# Reading an antibody interface, one substitution at a time

The target is a LytTR family transcriptional regulator from Spirosoma profusum.

Target sequence: MKSTPHLKPHIPDGTPQVSWLLAEGNYTHLHFHNGSQYLLAITLCKVCQRYPYLLRLNKQLAVDPTLIVGWQRLAAKQMIVVLERWGNRQTVVVSRRRIREVRQLLRQIKG

Starting antibody Fv, numbered sequentially along each chain: VH: QVQLQESGPGLVKPSETLSLTCTVSGFSVSDSQYHWVRQAPGKGLEWLGVIYTEGDTDYNTPFTSRLTISVDTSKNQFSLKLSSVTAADTAVYYCARLKKILLGHWGQGTLVTVSS VL: EIVLTQSPDFQSVTPKEKVTITCRASQSLSIHLHWYQQKPDQSPKLLIKHAKILESGIPSRFSGSGSGTDFTLTINSLEAEDAATYYCQQLVKTPYTFGQGTKLEIK

Modelled complex:
Amino acid sequence: MKSTPHLKPHIPDGTPQVSWLLAEGNYTHLHFHNGSQYLLAITLCKVCQRYPYLLRLNKQLAVDPTLIVGWQRLAAKQMIVVLERWGNRQTVVVSRRRIREVRQLLRQIKG
Amino acid sequence: QVQLQESGPGLVKPSETLSLTCTVSGFSVSDSQYHWVRQAPGKGLEWLGVIYTEGDTDYNTPFTSRLTISVDTSKNQFSLKLSSVTAADTAVYYCARLKKILLGHWGQGTLVTVSS
Amino acid sequence: EIVLTQSPDFQSVTPKEKVTITCRASQSLSIHLHWYQQKPDQSPKLLIKHAKILESGIPSRFSGSGSGTDFTLTINSLEAEDAATYYCQQLVKTPYTFGQGTKLEIK
Repeated sequence: MKSTPHLKPHIPDGTPQVSWLLAEGNYTHLHFHNGSQYLLAITLCKVCQRYPYLLRLNKQLAVDPTLIVGWQRLAAKQMIVVLERWGNRQTVVVSRRRIREVRQLLRQIKG
Repeated sequence: QVQLQESGPGLVKPSETLSLTCTVSGFSVSDSQYHWVRQAPGKGLEWLGVIYTEGDTDYNTPFTSRLTISVDTSKNQFSLKLSSVTAADTAVYYCARLKKILLGHWGQGTLVTVSS
Repeated sequence: EIVLTQSPDFQSVTPKEKVTITCRASQSLSIHLHWYQQKPDQSPKLLIKHAKILESGIPSRFSGSGSGTDFTLTINSLEAEDAATYYCQQLVKTPYTFGQGTKLEIK
């Protein structure tokens, strides 16, 4: 059973290292590599600036690209990635404007 | 094409404030985060700090009491002020822009000498 | 603070030799280590991103490897134009940091 993450007033300095960010309205959930979580009343766009190593996939999600275990380009403007987090796999749609960047990075890291 | 150009006095007296400006062309100064990096003669690169798109800053630990980074959107510039300088602050100062996830755009650098 | 330690500090090399430069991080960076080249009187130039990905326009004689705390930059057949100082850098955690640099000179 997961508990509600504690609300924090400030963006952490990245210790422990952040694994992914999830937007919830104007709030951002921070998920760390060690499994801990924080909740910030700060938008995903602002939080992402502190963690430039994360790859923005869409308006709700930015991830460490090492979490991506698969992807498929369904059409020129349709792409999905498969994330593996805590042994679970989830398919995520990449926003149209980010497909080129995401595809290029994934080919270079995983190809 | 993005260009960054540092400007400011090349000579600053000890105990005074070093003030530099980076002029951005080809991009809006509010479109990304911008960094200051310096390099003392014959030494390595030292990260000084960053200004984020919302105006917040982070500074390297030794500079937290002396360094101010700010932005002027009307002039498309961002700037550095370093107070209470000594000869140890003599360096080439670079401005840099975050290109996606790394510092991909750099100015040419400007030498600032701290001397009486 | 994440400390990046490069080795060697300096190396005098003969053209066509293979050159290896290492960078050790004080804590894991995953793959998020970048390499810059700086020639005399020039600004730094991005060479390799994410430990192993060559930036556009960088010759294929350059390669990078590693993850976690140990990273390597390799020049497979050194050219005279590769005489420069090389820096590793992290943007994982503020304060952002560079390695102390490795200077390569041609014999």

Every structure and binding outcome here is a computed prediction, and nothing has been measured.

## Heavy-chain CDR-H2

Q: Heavy-chain Tyr52 rests against the target's Gln49 and Arg50. Is predicted binding enhanced by Tyr52 to His?

A: No, it is diminished, and the starting design remains the baseline, the best design so far. The variant cannot be placed confidently on the target. The smaller ring may cover those two long side chains less well.

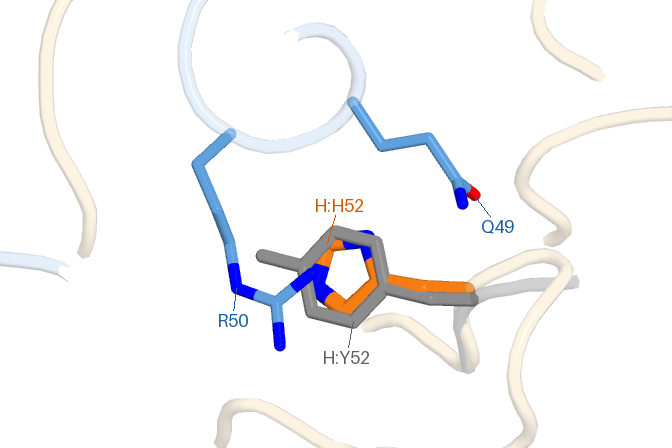
Heavy-chain Tyr52 to His, laid onto the earlier design's pose, with the old side chain gray, the new one orange and target Gln49 and Arg50 blue. Here and below, any dashes link polar atoms that lie close in one sampled model; the discussion ignores those that don't recur across predictions.

Q: At the same contact with target Gln49 and Arg50, does heavy-chain Tyr52 to Ala compromise binding relative to the baseline?

A: Yes, it is predicted to. Again no reliable pose emerges, and a lone methyl group probably cannot replace the ring's broad surface.

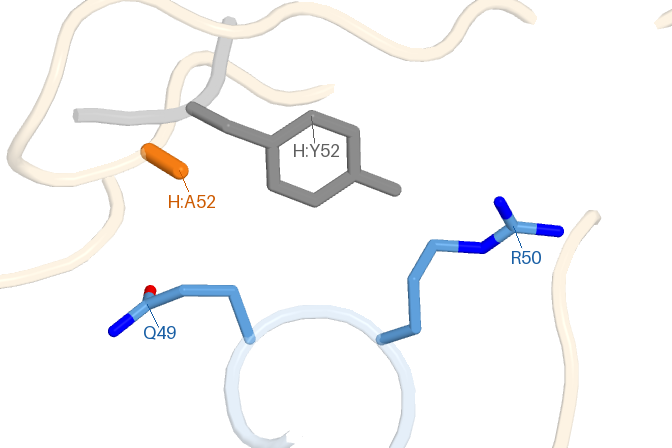
Heavy-chain Tyr52 to Ala, beside target Gln49 and Arg50.

## Light-chain CDR-L2 and CDR-L1

Q: Light-chain Ile53, in CDR-L2, lies against Gln108 and Ile109 on a target helix. Does Ile53 to Asn weaken or strengthen the association?

A: It strengthens the modelled association, and Asn53 joins the baseline. The new amide hydrogen-bonds to the backbone of target Gln108. Either that bond or the reduced bulk could account for the gain.

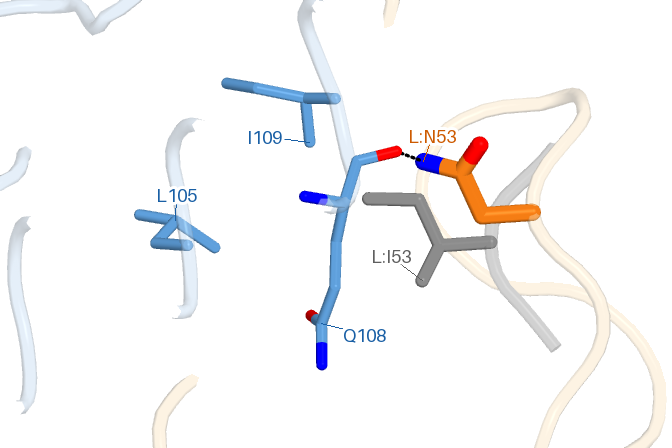
Light-chain Ile53 to Asn, with target Leu105, Gln108 and Ile109.

Q: Nearby, light-chain His50 contacts target Ile109. What does His50 to Tyr do to the strength of the complex?

A: Nothing notable is predicted, so His50 stays. Tyrosine reaches both Leu105 and Ile109 of the target, but a larger ring on this hydrophobic patch apparently adds little.

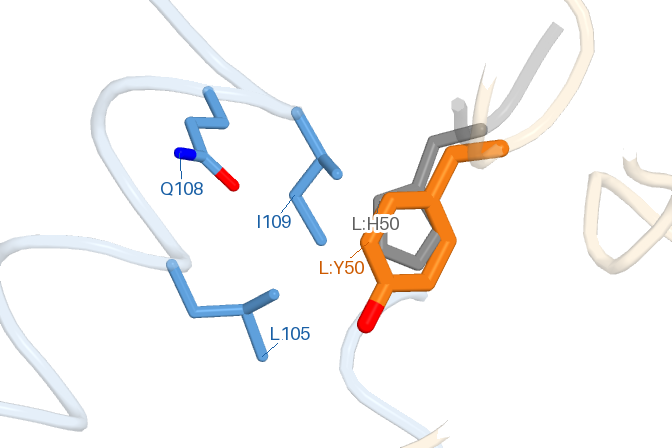
Light-chain His50 to Tyr, with target Leu105, Gln108 and Ile109.

Q: Light-chain Leu29, in CDR-L1, only grazes target Gln17. Is Leu29 to Gly a gain, a loss or a wash?

A: A large predicted loss, with no dependable pose. So faint a contact does not explain it. Leucine may support the loop from within, whereas glycine would leave a cavity and loosen the backbone.

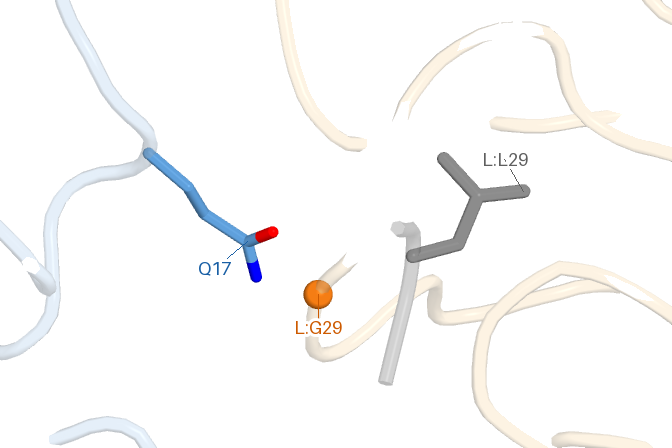
Light-chain Leu29 to Gly, laid onto the earlier design's pose, near target Gln17.

## Heavy-chain CDR-H2 and CDR-H3

Q: This round returns to the ring lying on target Gln49 and Arg50. Does heavy-chain Tyr52 to Glu make the antibody a weaker binder?

A: Yes, a far weaker one in the prediction, and its placement is uncertain. Glutamate could in principle pair with arginine, but it gives up the aromatic surface and may crowd negative charge beside heavy-chain Glu54, Asp56 and Asp58.

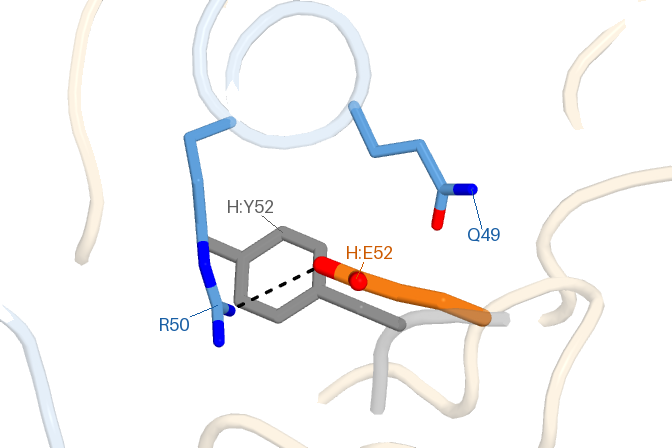
Heavy-chain Tyr52 to Glu, beside target Gln49 and Arg50.

Q: Heavy-chain Ile101, in CDR-H3, sits against target Pro52. Is binding enhanced by Ile101 to Gly?

A: Yes, predicted binding is enhanced, and Gly101 is carried forward. Glycine hardly reaches the proline, so its own contact does not explain the gain. Removing the branched side chain may relieve crowding or let the loop settle differently.

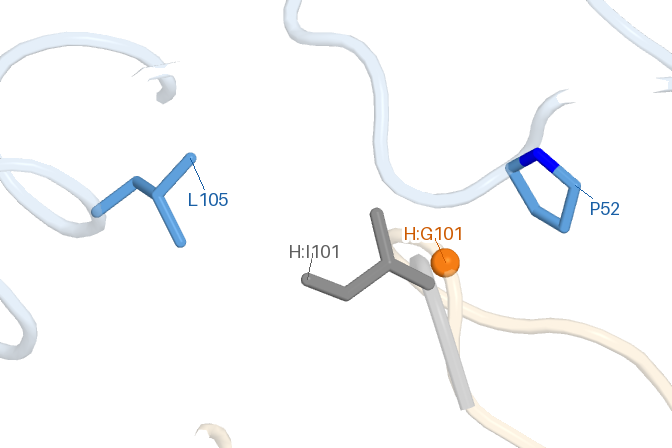
Heavy-chain Ile101 to Gly, with target Pro52 and Leu105.

## Around target Tyr53, Gln49 and Arg50

Q: Light-chain His32, in CDR-L1, nestles against target Tyr53, Asp64 and Pro65 and hydrogen-bonds to Asp64. Does His32 to Asn compromise binding?

A: Yes, the computed loss is large, and no trustworthy pose results. Asparagine can also donate a hydrogen bond, but it is probably too small to fill this site as the ring does.

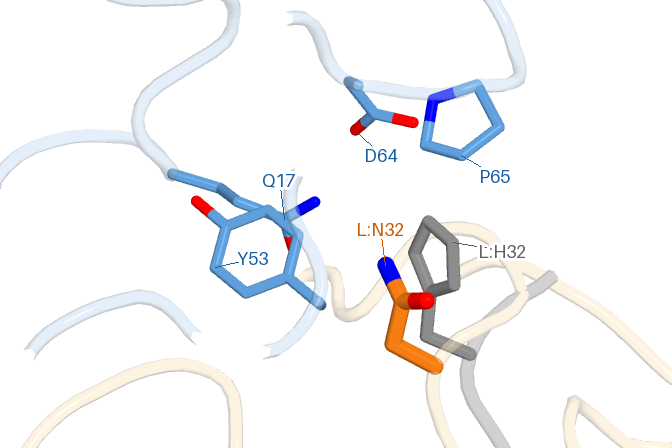
Light-chain His32 to Asn, among target Gln17, Tyr53, Asp64 and Pro65.

Q: Light-chain Val92, in CDR-L3, touches target Gln17 and Tyr53. Does Val92 to Ile weaken or strengthen the association?

A: It is predicted to do neither, and Val92 stays. Isoleucine meets the same two residues, which suggests that its extra carbon fits but finds nothing useful to do.

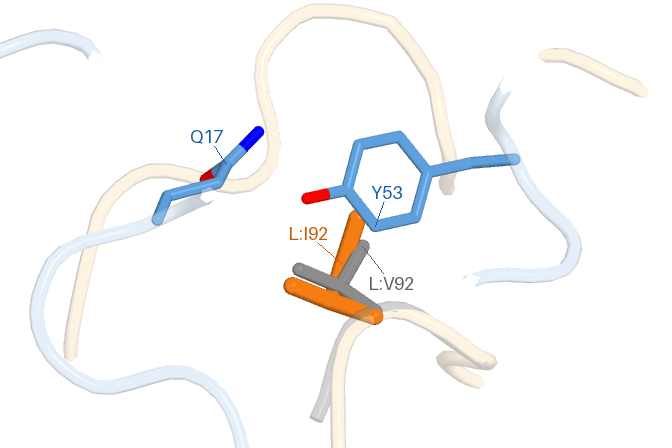
Light-chain Val92 to Ile, beside target Gln17 and Tyr53.

Q: Heavy-chain Gln33, in CDR-H1, hydrogen-bonds to the backbone of target Gln49. What does Gln33 to Asn do to the complex?

A: It greatly weakens the modelled complex. Asparagine makes the same hydrogen bond, so the contacts leave the loss unexplained. Perhaps the shorter side chain can keep that bond only by straining its surroundings.

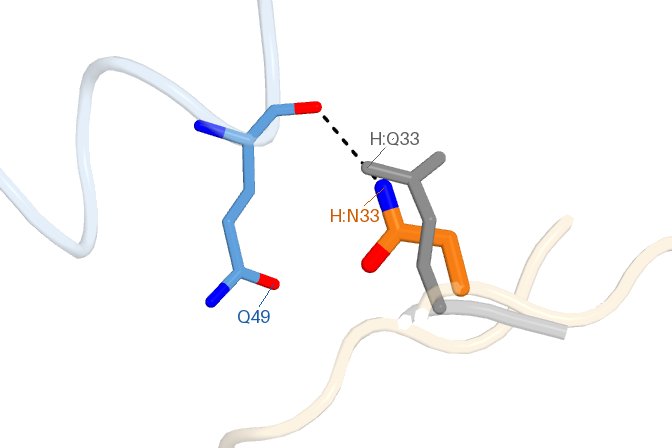
Heavy-chain Gln33 to Asn, beside target Gln49.

Q: Back at the contact with target Gln17 and Tyr53, is light-chain Val92 to Ala a gain, a loss or a wash?

A: A predicted loss. Alanine still meets Tyr53 but no longer reaches Gln17, and light-chain His32 loses its contact with target Pro65. The bulk of valine or isoleucine seems to keep this region seated.

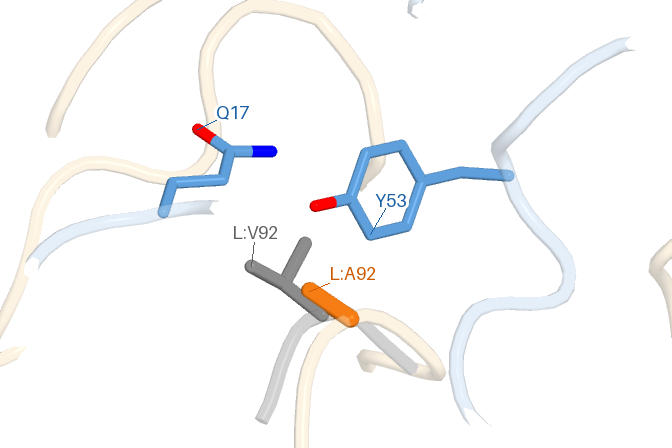
Light-chain Val92 to Ala, beside target Gln17 and Tyr53.

Q: Heavy-chain Asp56, in CDR-H2, forms a salt bridge with target Arg50. Might Asp56 to Tyr make this a weaker binder?

A: Yes, it is expected to be weaker, so Asp56 stays. Tyrosine leans on target Leu7 instead, and that hydrophobic contact apparently does not repay the loss of the charge pair.

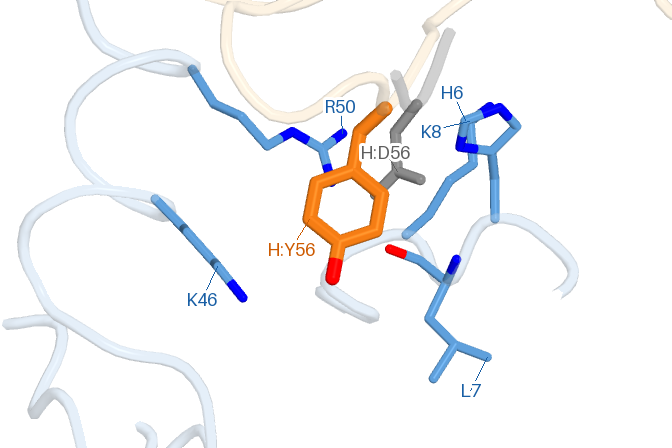
Heavy-chain Asp56 to Tyr, with target His6, Leu7, Lys8, Lys46 and Arg50.

## Across the light-chain loops

Q: Light-chain Asn53 hydrogen-bonds to the backbone of target Gln108. Is binding enhanced by Asn53 to Val?

A: Yes, computed binding is enhanced, and Val53 enters the baseline. Valine trades the bond for packing against target Gln108 and Ile109, the residues isoleucine touched. Both replacements are smaller than isoleucine, so compact size may matter more here than polarity.

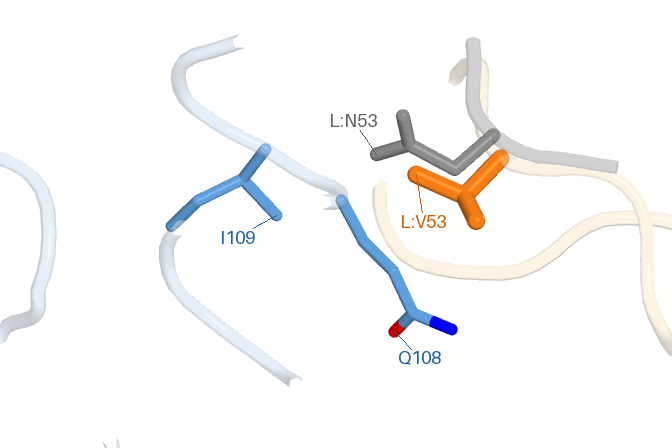
Light-chain Asn53 to Val, beside target Gln108 and Ile109.

Q: Light-chain His32 still contacts target Tyr53, Asp64 and Pro65, with its hydrogen bond to Asp64. Does His32 to Tyr compromise binding relative to the baseline?

A: Yes, it compromises predicted binding. Tyrosine keeps all those interactions, but light-chain His50 loses a contact it has with target Leu105 in the baseline. The larger ring may nudge the neighbouring loop away from that helix.

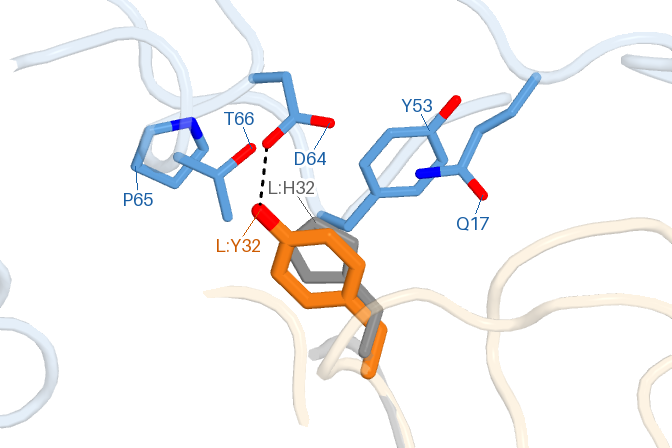
Light-chain His32 to Tyr, among target Gln17, Tyr53, Asp64, Pro65 and Thr66.

Q: Light-chain Ser28, in CDR-L1, just brushes target Gln17. Does Ser28 to Tyr weaken or strengthen the association?

A: Neither, in the prediction, so Ser28 remains. Tyrosine lies against target Gln17 and His33, and light-chain Lys93 gains a hydrogen bond to the backbone of target Thr15. These additions may be too peripheral to matter.

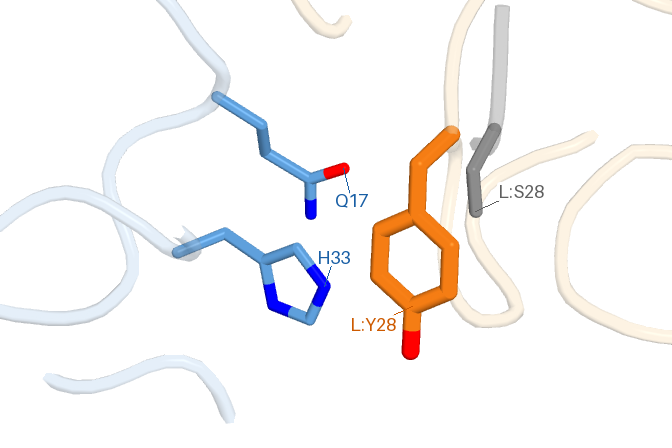
Light-chain Ser28 to Tyr, beside target Gln17 and His33.

Q: Light-chain Ser30 makes only glancing contact with target Gln17, Asp64 and Thr66. What does Ser30 to His do to the strength of the complex?

A: Its modelled strength is about the same, and Ser30 is kept. Histidine settles against target His33, seemingly exchanging a few marginal contacts for another of similar worth.

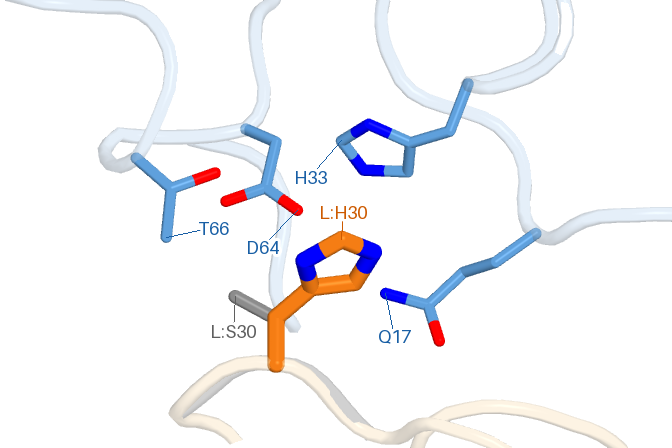
Light-chain Ser30 to His, with target Gln17, His33, Asp64 and Thr66.

Q: Light-chain Thr94, in CDR-L3, has no consistent contact with the target. Is Thr94 to Gln a gain, a loss or a wash?

A: A predicted gain, and Gln94 joins the baseline. Glutamine finds no lasting partner on the target either, so direct contacts do not explain this round. An effect on the loop's shape is one possibility.

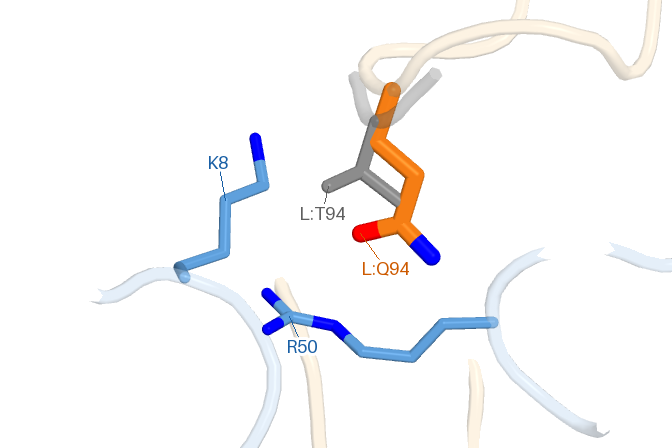
Light-chain Thr94 to Gln, with target Lys8 and Arg50.

## The whole interface

The best design carries heavy-chain Ile101 to Gly, light-chain Ile53 to Val (by way of Asn) and light-chain Thr94 to Gln. It is predicted to bind far better than the starting design, and its interface is modelled with confidence.

Final design: VH: QVQLQESGPGLVKPSETLSLTCTVSGFSVSDSQYHWVRQAPGKGLEWLGVIYTEGDTDYNTPFTSRLTISVDTSKNQFSLKLSSVTAADTAVYYCARLKKGLLGHWGQGTLVTVSS VL: EIVLTQSPDFQSVTPKEKVTITCRASQSLSIHLHWYQQKPDQSPKLLIKHAKVLESGIPSRFSGSGSGTDFTLTINSLEAEDAATYYCQQLVKQPYTFGQGTKLEIK

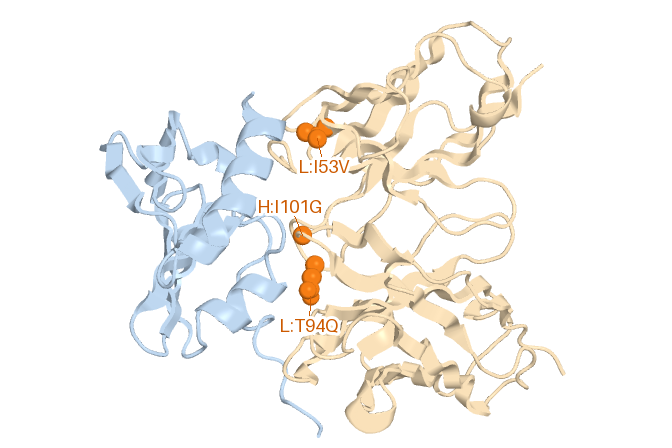
The whole final complex, with the target pale blue, the binder pale orange and the side chains that differ from the start as orange spheres.

Around target Gln49 and Arg50, the predictions favor tyrosine at heavy-chain position 52 over histidine, alanine or glutamate, and the full reach of glutamine at heavy-chain position 33. Heavy-chain Thr53 and Glu54 add hydrogen bonds to target Gln49, though neither is varied. Aspartate is preferred to tyrosine at heavy-chain position 56, although its salt bridge is not among the final contacts.

Around target Tyr53, Asp64 and Pro65, they favor light-chain His32, a modest ring that both packs and hydrogen-bonds, with valine or isoleucine at light-chain position 92. Along the target helix bearing Leu105, Gln108 and Ile109, histidine or tyrosine serves at light-chain position 50, and compact valine does best at light-chain position 53. Glycine at heavy-chain position 101 and glutamine at light-chain position 94 are also favored, possibly through loop shape.

The predictions argue most strongly against glutamate at heavy-chain position 52, shortening heavy-chain Gln33, removing the ring of light-chain His32 and stripping the side chain from light-chain Leu29. They show no benefit from the rings tried at light-chain positions 28 and 30, which suggests that this target rewards well-sized side chains more than added contacts.